Mutating a minibinder against a 2'-5' RNA ligase family protein

The target is a 2'-5' RNA ligase family protein from Bacillaceae.

Target sequence: MKYAVELFFDEKTEGYVKSIWEGLKDKGITSKMADIQEIRPHITLAVYHAGIPIEQYIGTFKNAVDKLSSFQVKFESISVFPPSGDFPTSVVFAPPTMTTQLFNIHQHFYKDLHEYISYANGLYLPESWTPHCTYAIGLDDDAVIKTLNYCHGRFEPKDCTITEIGVVEIRMEDQPPSSKTIFSKQLT

Starting binder sequence: MKEYSSIEEALEEAVREYLRDWRENGRPPVKYYPYNEDSDDSKDSNKYDFVIEADPNGRLVIRFRR

Backbone model:
């Protein structure tokens, strides 16, 4: 079990990514994203160890995001995290353009939540962060190819609005696994 | 010079070659699709719907024409 902070999209973009997840399942390519209970399309800002004092964290989080407004991100490509020693399977994702605005939002977030840094997963820290919206996880080589074939024909470069930020409880050990938003703020 | 019966066949070959190169070398070649035609066709912005390449970090990227 872990916690995450996630950016969520406007309804059109959320519907689009969900249609990719369901389409991959319907084609028998992969069901892993579609089968995670309550998961929403997102860009992850931070991941925290289960030991974080979550009620206290949410209090600080509310203050940190109080002045955050909605903003645009743009997707112009599809990419792959290839297998590595820590991640033996591939991930297919869309990276947003790293604008100065996106970089600053992420960096300021960690500055405001600095007291919790000892619980933070290092891959999401400002110096390591590769922002992404996930289309598929846990892929062997054949599944990567099939996923890219499915996605490339349906992809057009698009501007998307980030309309919500939330704290998410992730239970991949459950059957079925779940990713439940436990607190969120609508952005204006 | 390779010929493909479909765009999907070309994509499959490019991706398989990328994943093999990644596993064997950790730093794969830069360009996978369109296959290595060494002409600069940047003046024809509509010639290719997309390209498949490795970025500077060696990650596979499918980039779409505007």
């Amino acid at each position: 079990m872990k916690y995450a902070v996630e950016l969520f999209f406007d309804e059109k973009t959320e519907g689009y990514v969900k249609s990719i997840w369901e389409g991959l399942k319907d084609k028998g390519i992969t069901s892993k994203m579609a089968d995670i209970q309550e998961i929403r399309p997102h860009i992850t800002l931070a991941v925290y160890h289960a030991g974080i004092p979550i009620e206290q964290y949410i209090g600080t989080f509310k203050n940190a995001v109080d002045k955050l407004s909605s903003f645009q991100v743009k997707f112009e490509s599809i990419s792959v995290f290839p297998p590595s020693g820590d991640f033996p399977t591939s991930v297919v994702f869309a990276p947003p353009t790293m604008t100065t605005q996106l970089f600053n939002i992420h960096q300021h977030f960690y500055k405001d939540l600095h007291e919790y840094i000892s619980y933070a997963n290092g891959l999401y820290l400002p110096e390591s962060w590769t922002p992404h919206c996930t289309y598929a996880i846990g892929l062997d080589d054949d599944a990567v190819i099939k996923t890219l074939n499915y996605c490339h024909g349906r992809f057009e470069p698009k501007d998307c609005t980030i309309t919500e930020i939330g704290v998410v409880e992730i239970r991949m050990e459950d059957q079925p696994p779940s990713s439940k938003t436990i607190f969120s703020k609508q952005l204006t | 010079m390779k010929e493909y019966s479909s765009i999907e066949e070309a994509l499959e070959e490019a991706v398989r070659e990328y994943l093999r190169d990644w596993r064997e070398n950790g730093r794969p070649p830069v360009k996978y699709y369109p296959y290595n035609e060494d002409s600069d066709d940047s003046k024809d912005s509509n010639k290719y719907d997309f390209v498949i390449e490795a970025d500077p970090n060696g990650r596979l990227v499918i980039r779409f024409r505007r």

Nothing here rests on measurement: every structure and every outcome is a computed prediction.

1. Problem: Do the binder mutations p.Ile7Val and p.Gly58Asn compromise recognition of the target? Solution: Yes, predicted recognition falls below that of the starting design, our first reference. In the reference, the binder's helix residue Ile7 grazes target His152, while Gly58, on its second strand, has no lasting partner on the target. The candidate cannot be placed reliably, so neither new side chain's contacts can be read, and neither can be blamed alone.

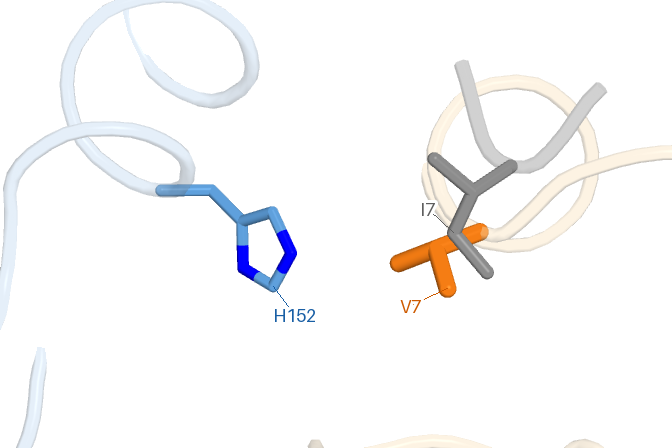
Binder p.Ile7Val beside target His152, with the old side chain gray, the new one orange and target residues blue. The close-ups each come from a single predicted structure, whose polar contacts are dashed; the text goes by what most predictions agree on, which may be fewer bonds.

2. Problem: Would p.Gly58Asn alone tighten or loosen the grip on the target? Solution: Loosen it, the prediction says. Binder Gly58 has no target contact to lose, yet the placement again becomes uncertain. Glycine adopts backbone angles that strain most residues, so it may help shape the start of this strand. The reference stays.

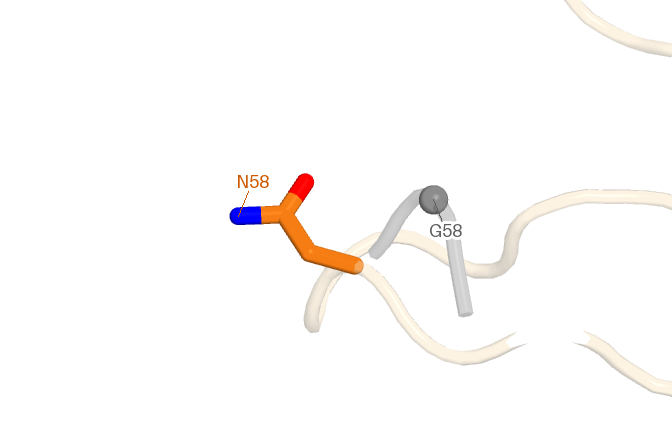
Binder p.Gly58Asn, with the variant laid onto the earlier design's pose and no target residue near enough to draw.

3. Problem: Is binding to the target preserved in the p.Glu8Gly variant? Solution: No, predicted binding is reduced. The binder's Glu8 rests against target Asn149, and with glycine there the complex has no dependable arrangement. Glycine removes the side chain and also favors helices poorly, and either effect could explain the loss.

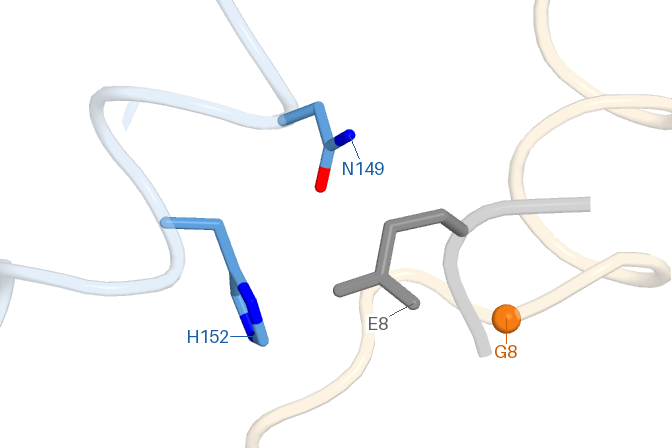
Binder p.Glu8Gly with target Asn149 and His152.

4. Problem: True or false: p.Ala10Phe would cost the binder some of its binding to the target. Solution: False; it is predicted to gain binding. Neither alanine nor phenylalanine at this helix position keeps contact with the target, though binder Arg59 now lies against target Thr130. The larger ring may fill space within the binder and steady its fold, but the contacts don't establish that. This candidate becomes the reference.

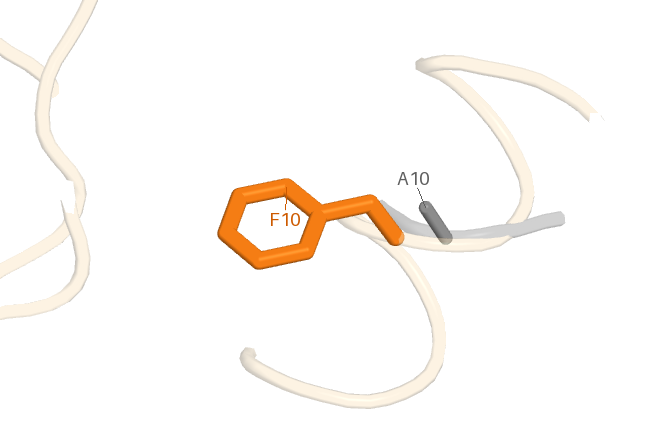
Binder p.Ala10Phe, with no target residue near enough to draw.

5. Problem: Quick sanity check on p.Ile7Val with p.Leu60Val: gain, loss, or wash? Solution: A predicted loss. Binder position 7 meets target His152 with either side chain. On the second strand, Val60 retains Leu60's backbone pairing and side-chain contact with target Val80, but loses the hydrogen bond from its backbone to target Ser79. Helix contacts also rearrange, with binder Val15 leaving target Leu148. The shorter Val60 may seat the strand less well, though it isn't tested alone.

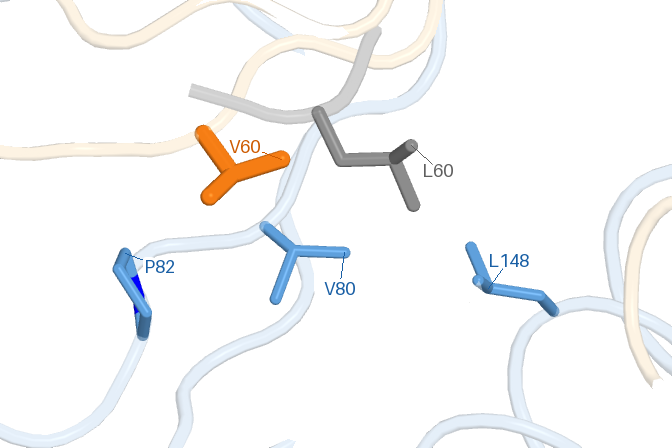
Binder p.Leu60Val with target Val80, Pro82 and Leu148.

6. Problem: Does p.Tyr33Leu compromise recognition of the target? Solution: Yes, modelled recognition suffers. This binder loop position has no persistent target contact before or after. Elsewhere, binder Leu11 picks up target Asn149 and binder Phe50 picks up target His152, so the contacts don't explain the decline. The tyrosine may help organize its own loop.

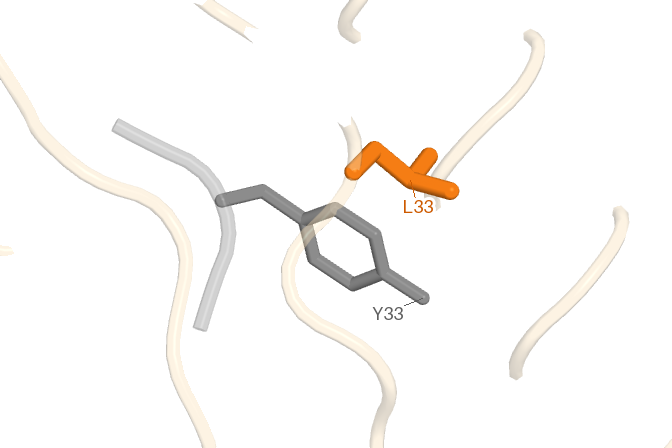
Binder p.Tyr33Leu, which has no target residue close enough to show.

7. Problem: Would p.Leu11Ile with p.Tyr18Trp tighten or loosen the grip on the target? Solution: Tighten it, by prediction. In the binder's helix, Ile11 keeps Leu11's contacts with target Leu148 and His152. Tyr18 lay against target Pro82, whereas Trp18 spans both Val80 and Pro82. Binder Leu19 trades target Val144 for Pro83, and binder Trp22 gives up its hydrogen bond to the Pro83 backbone. The broad indole ring plausibly suits this nonpolar patch, but the mutations arrive together and share the credit. Both join Phe10 in the new reference.

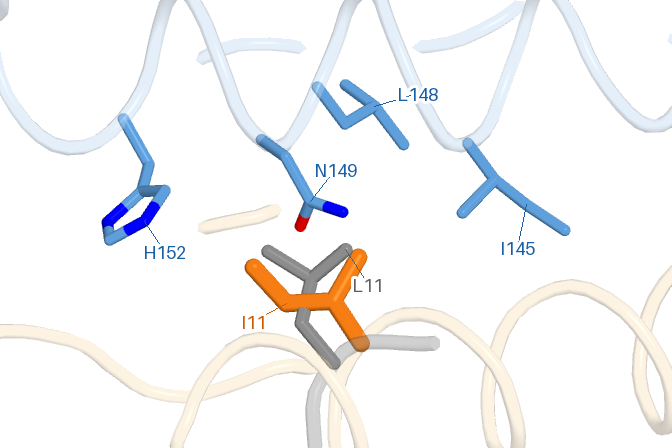
Binder p.Leu11Ile with target Ile145, Leu148, Asn149 and His152.

8. Problem: Is binding to the target preserved in the p.Leu60Tyr variant? Solution: No, predicted binding is greatly reduced. Binder Leu60 nestles against target Val80, with backbone hydrogen bonds to both Val80 and Ser79. Tyr60 loses those bonds and only brushes Val80. The whole binder shifts, pulling its Glu8 off target Asn149 and its Glu12 off target Ile145. Tyrosine is probably too bulky to let the strands pair here.

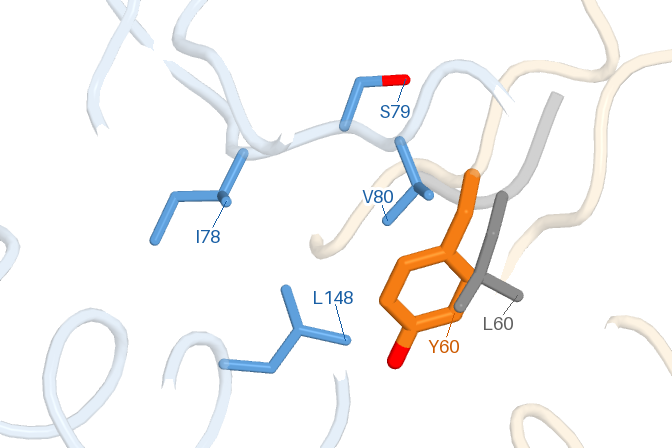
Binder p.Leu60Tyr with target Ile78, Ser79, Val80 and Leu148.

9. Problem: True or false: p.Trp18Phe would cost the binder some of its binding to the target. Solution: True, and the predicted loss is large. Binder Phe18 still meets target Pro82 but no longer reaches Val80. Binder Trp22 regains its hydrogen bond to the backbone of target Pro83, which doesn't compensate. This single mutation suggests that the position needs tryptophan's reach as well as an aromatic face.

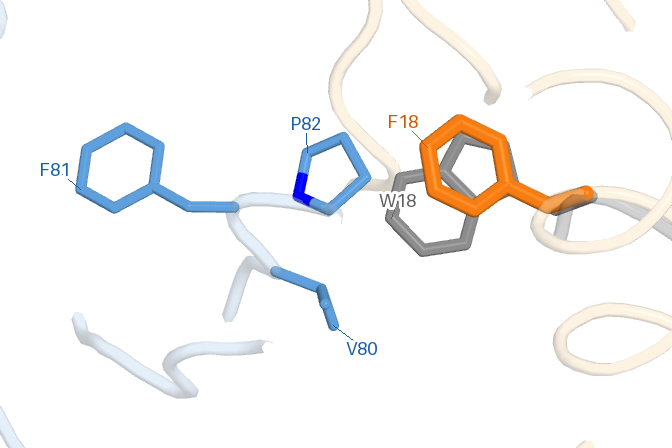
Binder p.Trp18Phe with target Val80, Phe81 and Pro82.

10. Problem: Quick sanity check on p.Trp18Leu with p.Phe50Ser: gain, loss, or wash? Solution: A heavy computed loss. Binder Leu18 holds neither target Val80 nor Pro82, and Ser50, on the binder's first strand, lacks Phe50's light touch on target His152. The binder moves, and its Phe64 loses both backbone pairing with target Glu76 and contact with Ser77. The result fits a need for a large ring at position 18, though removing Phe50 may contribute too.

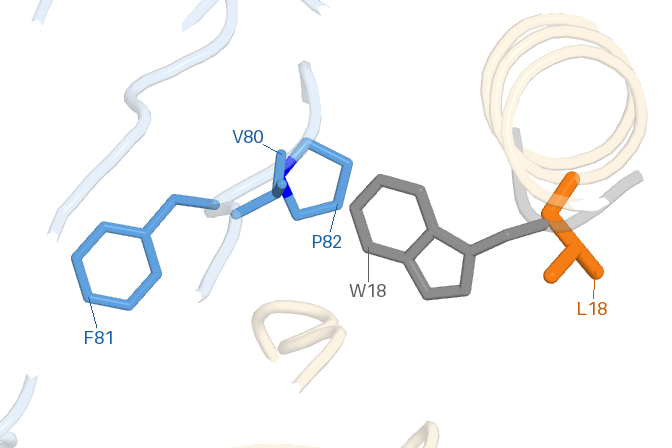
Binder p.Trp18Leu with target Val80, Phe81 and Pro82.

11. Problem: Does p.Ile7Val alone compromise recognition of the target? Solution: No, predicted recognition improves. Binder Ile7 only skims target His152, while Val7 sits properly against it. The smaller side chain may let this end of the helix settle closer. Its earlier failures probably reflect the accompanying mutations, although the reference has also changed since then. Val7 is carried into the new reference.

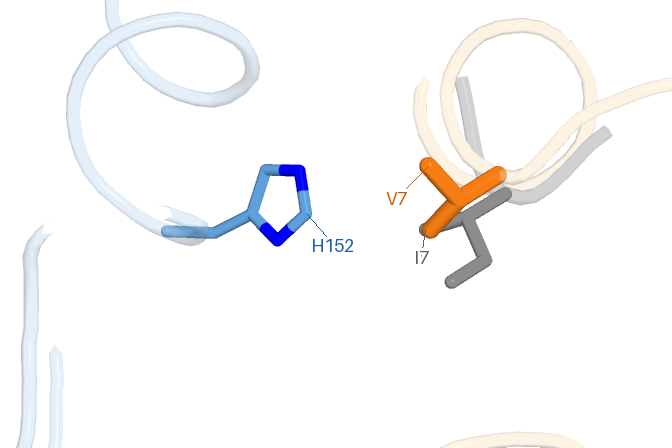
Binder p.Ile7Val next to target His152.

12. Problem: Would p.Pro34Tyr tighten or loosen the grip on the target? Solution: Loosen it considerably, in the model. Neither residue at this binder loop position holds on to the target. Binder Glu8 gains a hydrogen bond to target His152, but binder Phe64 loses its backbone pairing with target Glu76. Proline restricts backbone motion, so replacing it may relax a loop that supports the binding face.

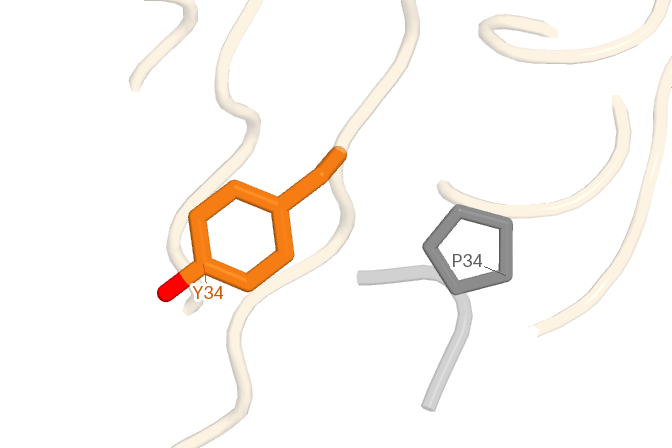
Binder p.Pro34Tyr, with the old binder laid onto the new pose and no target residue near enough to draw.

13. Problem: Is binding to the target preserved in the variant with p.Tyr32Arg and p.Arg66Lys? Solution: Yes, predicted binding is essentially preserved. Binder loop position 32 makes no regular target contact as tyrosine or arginine. At the binder's tail, Lys66 keeps the positive charge and grazes target Pro157 just as Arg66 does. Both sites seem peripheral, and the reference is unchanged.

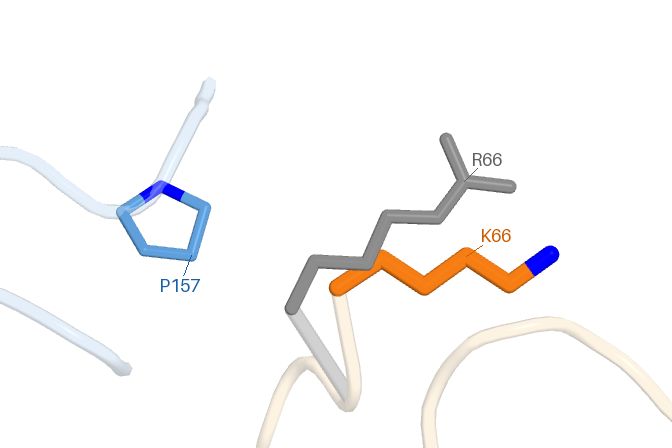
Binder p.Arg66Lys with target Pro157.

14. Problem: True or false: p.Phe50Ala would cost the binder some of its binding to the target. Solution: True, much of the predicted binding is lost. Binder Phe50 has only a glancing contact with target His152, and Ala50 has none. Farther away, binder Arg59 loses its hydrogen bond and side-chain contact with target Thr130, and binder Leu19 leaves target Pro83. Such distant effects suggest that the ring braces the binder's own fold, which would also fit the serine result.

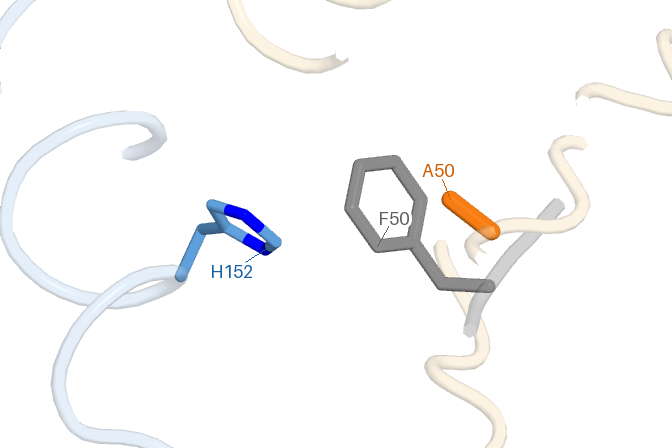
Binder p.Phe50Ala with target His152.

15. Problem: Quick sanity check on p.Ile62Val: gain, loss, or wash? Solution: Loss, as computed. Binder Ile62, on the second strand, pairs its backbone with target Ile78 and extends its side chain to target Leu148. Val62 keeps the pairing but falls short of Leu148. Valine suits strands well, so the missing nonpolar contact is the likely cost.

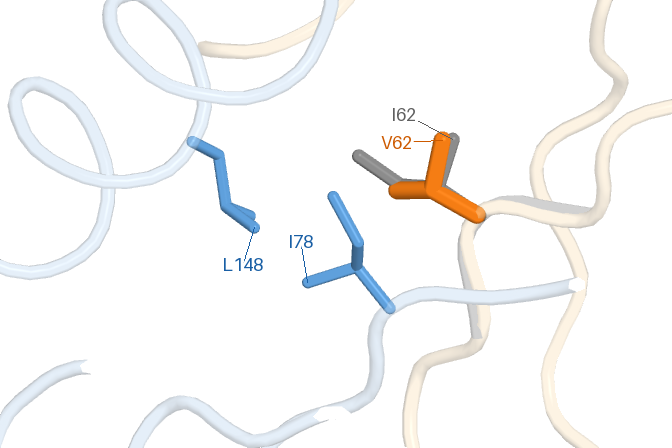
Binder p.Ile62Val with target Ile78 and Leu148.

16. Problem: Does p.Arg66Lys alone compromise recognition of the target? Solution: No, predicted recognition is about the same. The binder's last residue swaps a faint contact with target Pro157 for an equally faint one with target Glu76. Either long, positive side chain appears to serve, and the reference keeps its arginine.

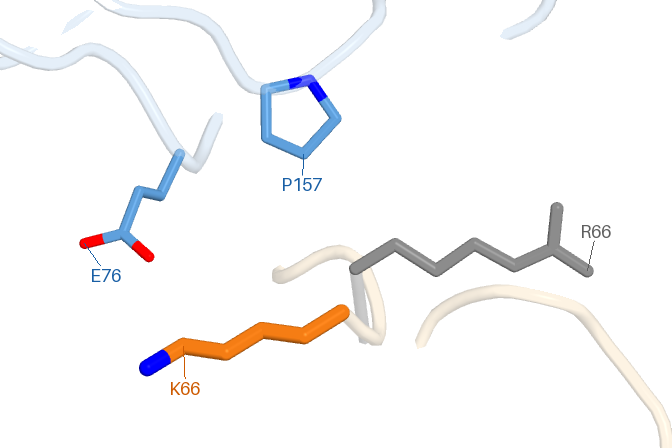
Binder p.Arg66Lys with target Glu76 and Pro157.

17. Problem: Would p.Trp22Ile with p.Gly58Asn tighten or loosen the grip on the target? Solution: Loosen it sharply, the model predicts. In the binder's helix, Ile22 still meets target Pro82, as Trp22 does, and binder Asn58 now brushes that same proline. Isoleucine offers no flat ring for a proline to stack on, which could matter. But Asn58 already fared poorly alone in the starting design, so the damage can't be pinned on position 22.

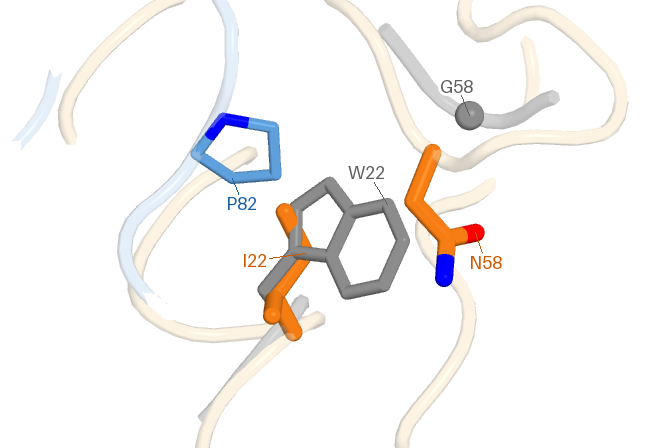
Binder p.Trp22Ile and p.Gly58Asn with target Pro82.

18. Problem: Is binding to the target preserved in the variant with p.Asp21Glu and p.Ile62Val? Solution: No, predicted binding drops steeply. Binder Val62 again pairs with target Ile78 but misses Leu148. Binder helix position 21 has no stable target contact with either acidic side chain. The drop exceeds that of Val62 alone, suggesting that Glu21 adds a cost in this combination, one the contacts don't explain.

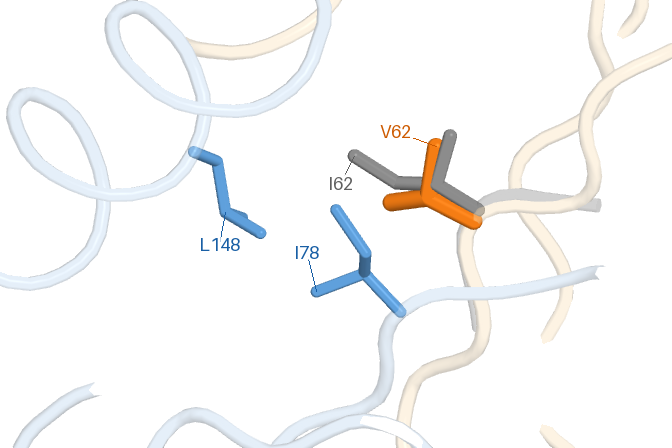
Binder p.Ile62Val shown with target Ile78 and Leu148.

The best design overall is candidate 11, carrying p.Ile7Val, p.Ala10Phe, p.Leu11Ile and p.Tyr18Trp. Its interface is modelled with confidence, and it is predicted to bind far better than the starting design.

Final binder sequence: MKEYSSVEEFIEEAVREWLRDWRENGRPPVKYYPYNEDSDDSKDSNKYDFVIEADPNGRLVIRFRR

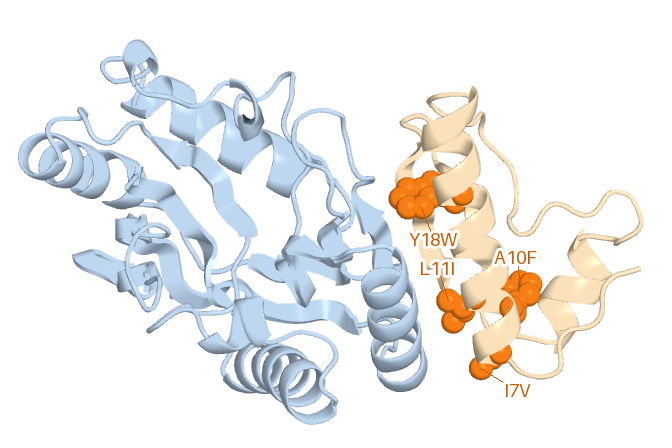
The whole final complex, with the target pale blue, the binder pale orange and side chains that differ from the start as orange spheres.

So what does this target want? The predictions favor a binder that pairs a strand with the target's strand edge and lays a helix alongside. On the binder's strand, Leu60, Ile62 and Phe64 bond through their backbones to target Val80, Ile78 and Glu76, respectively. Position 60 does best with leucine, and position 62 needs the length to reach target Leu148. The ring of Phe64 sits among target Ser77, Ile78, His152, Phe155 and Pro157, while binder Arg59 meets target Phe81 and hydrogen-bonds to Thr130.

On the binder's helix, the predictions favor compact nonpolar residues at 7, 11 and 15, covering target His152, Leu148, Ile145 and Val144, and tryptophan at 18, spanning target Val80 and Pro82. Binder Trp22 also lies on Pro82. Binder Arg16 and Arg23 form salt bridges with target Asp142 and Asp141, though neither arginine is tested by mutation.

The predictions argue against smaller side chains at binder positions 18, 50 and 62, tyrosine at 60, glycine at 8 and asparagine at 58. They also favor keeping the binder's Phe10, Tyr33 and Pro34, which have no lasting target contact but may hold the binding face in shape.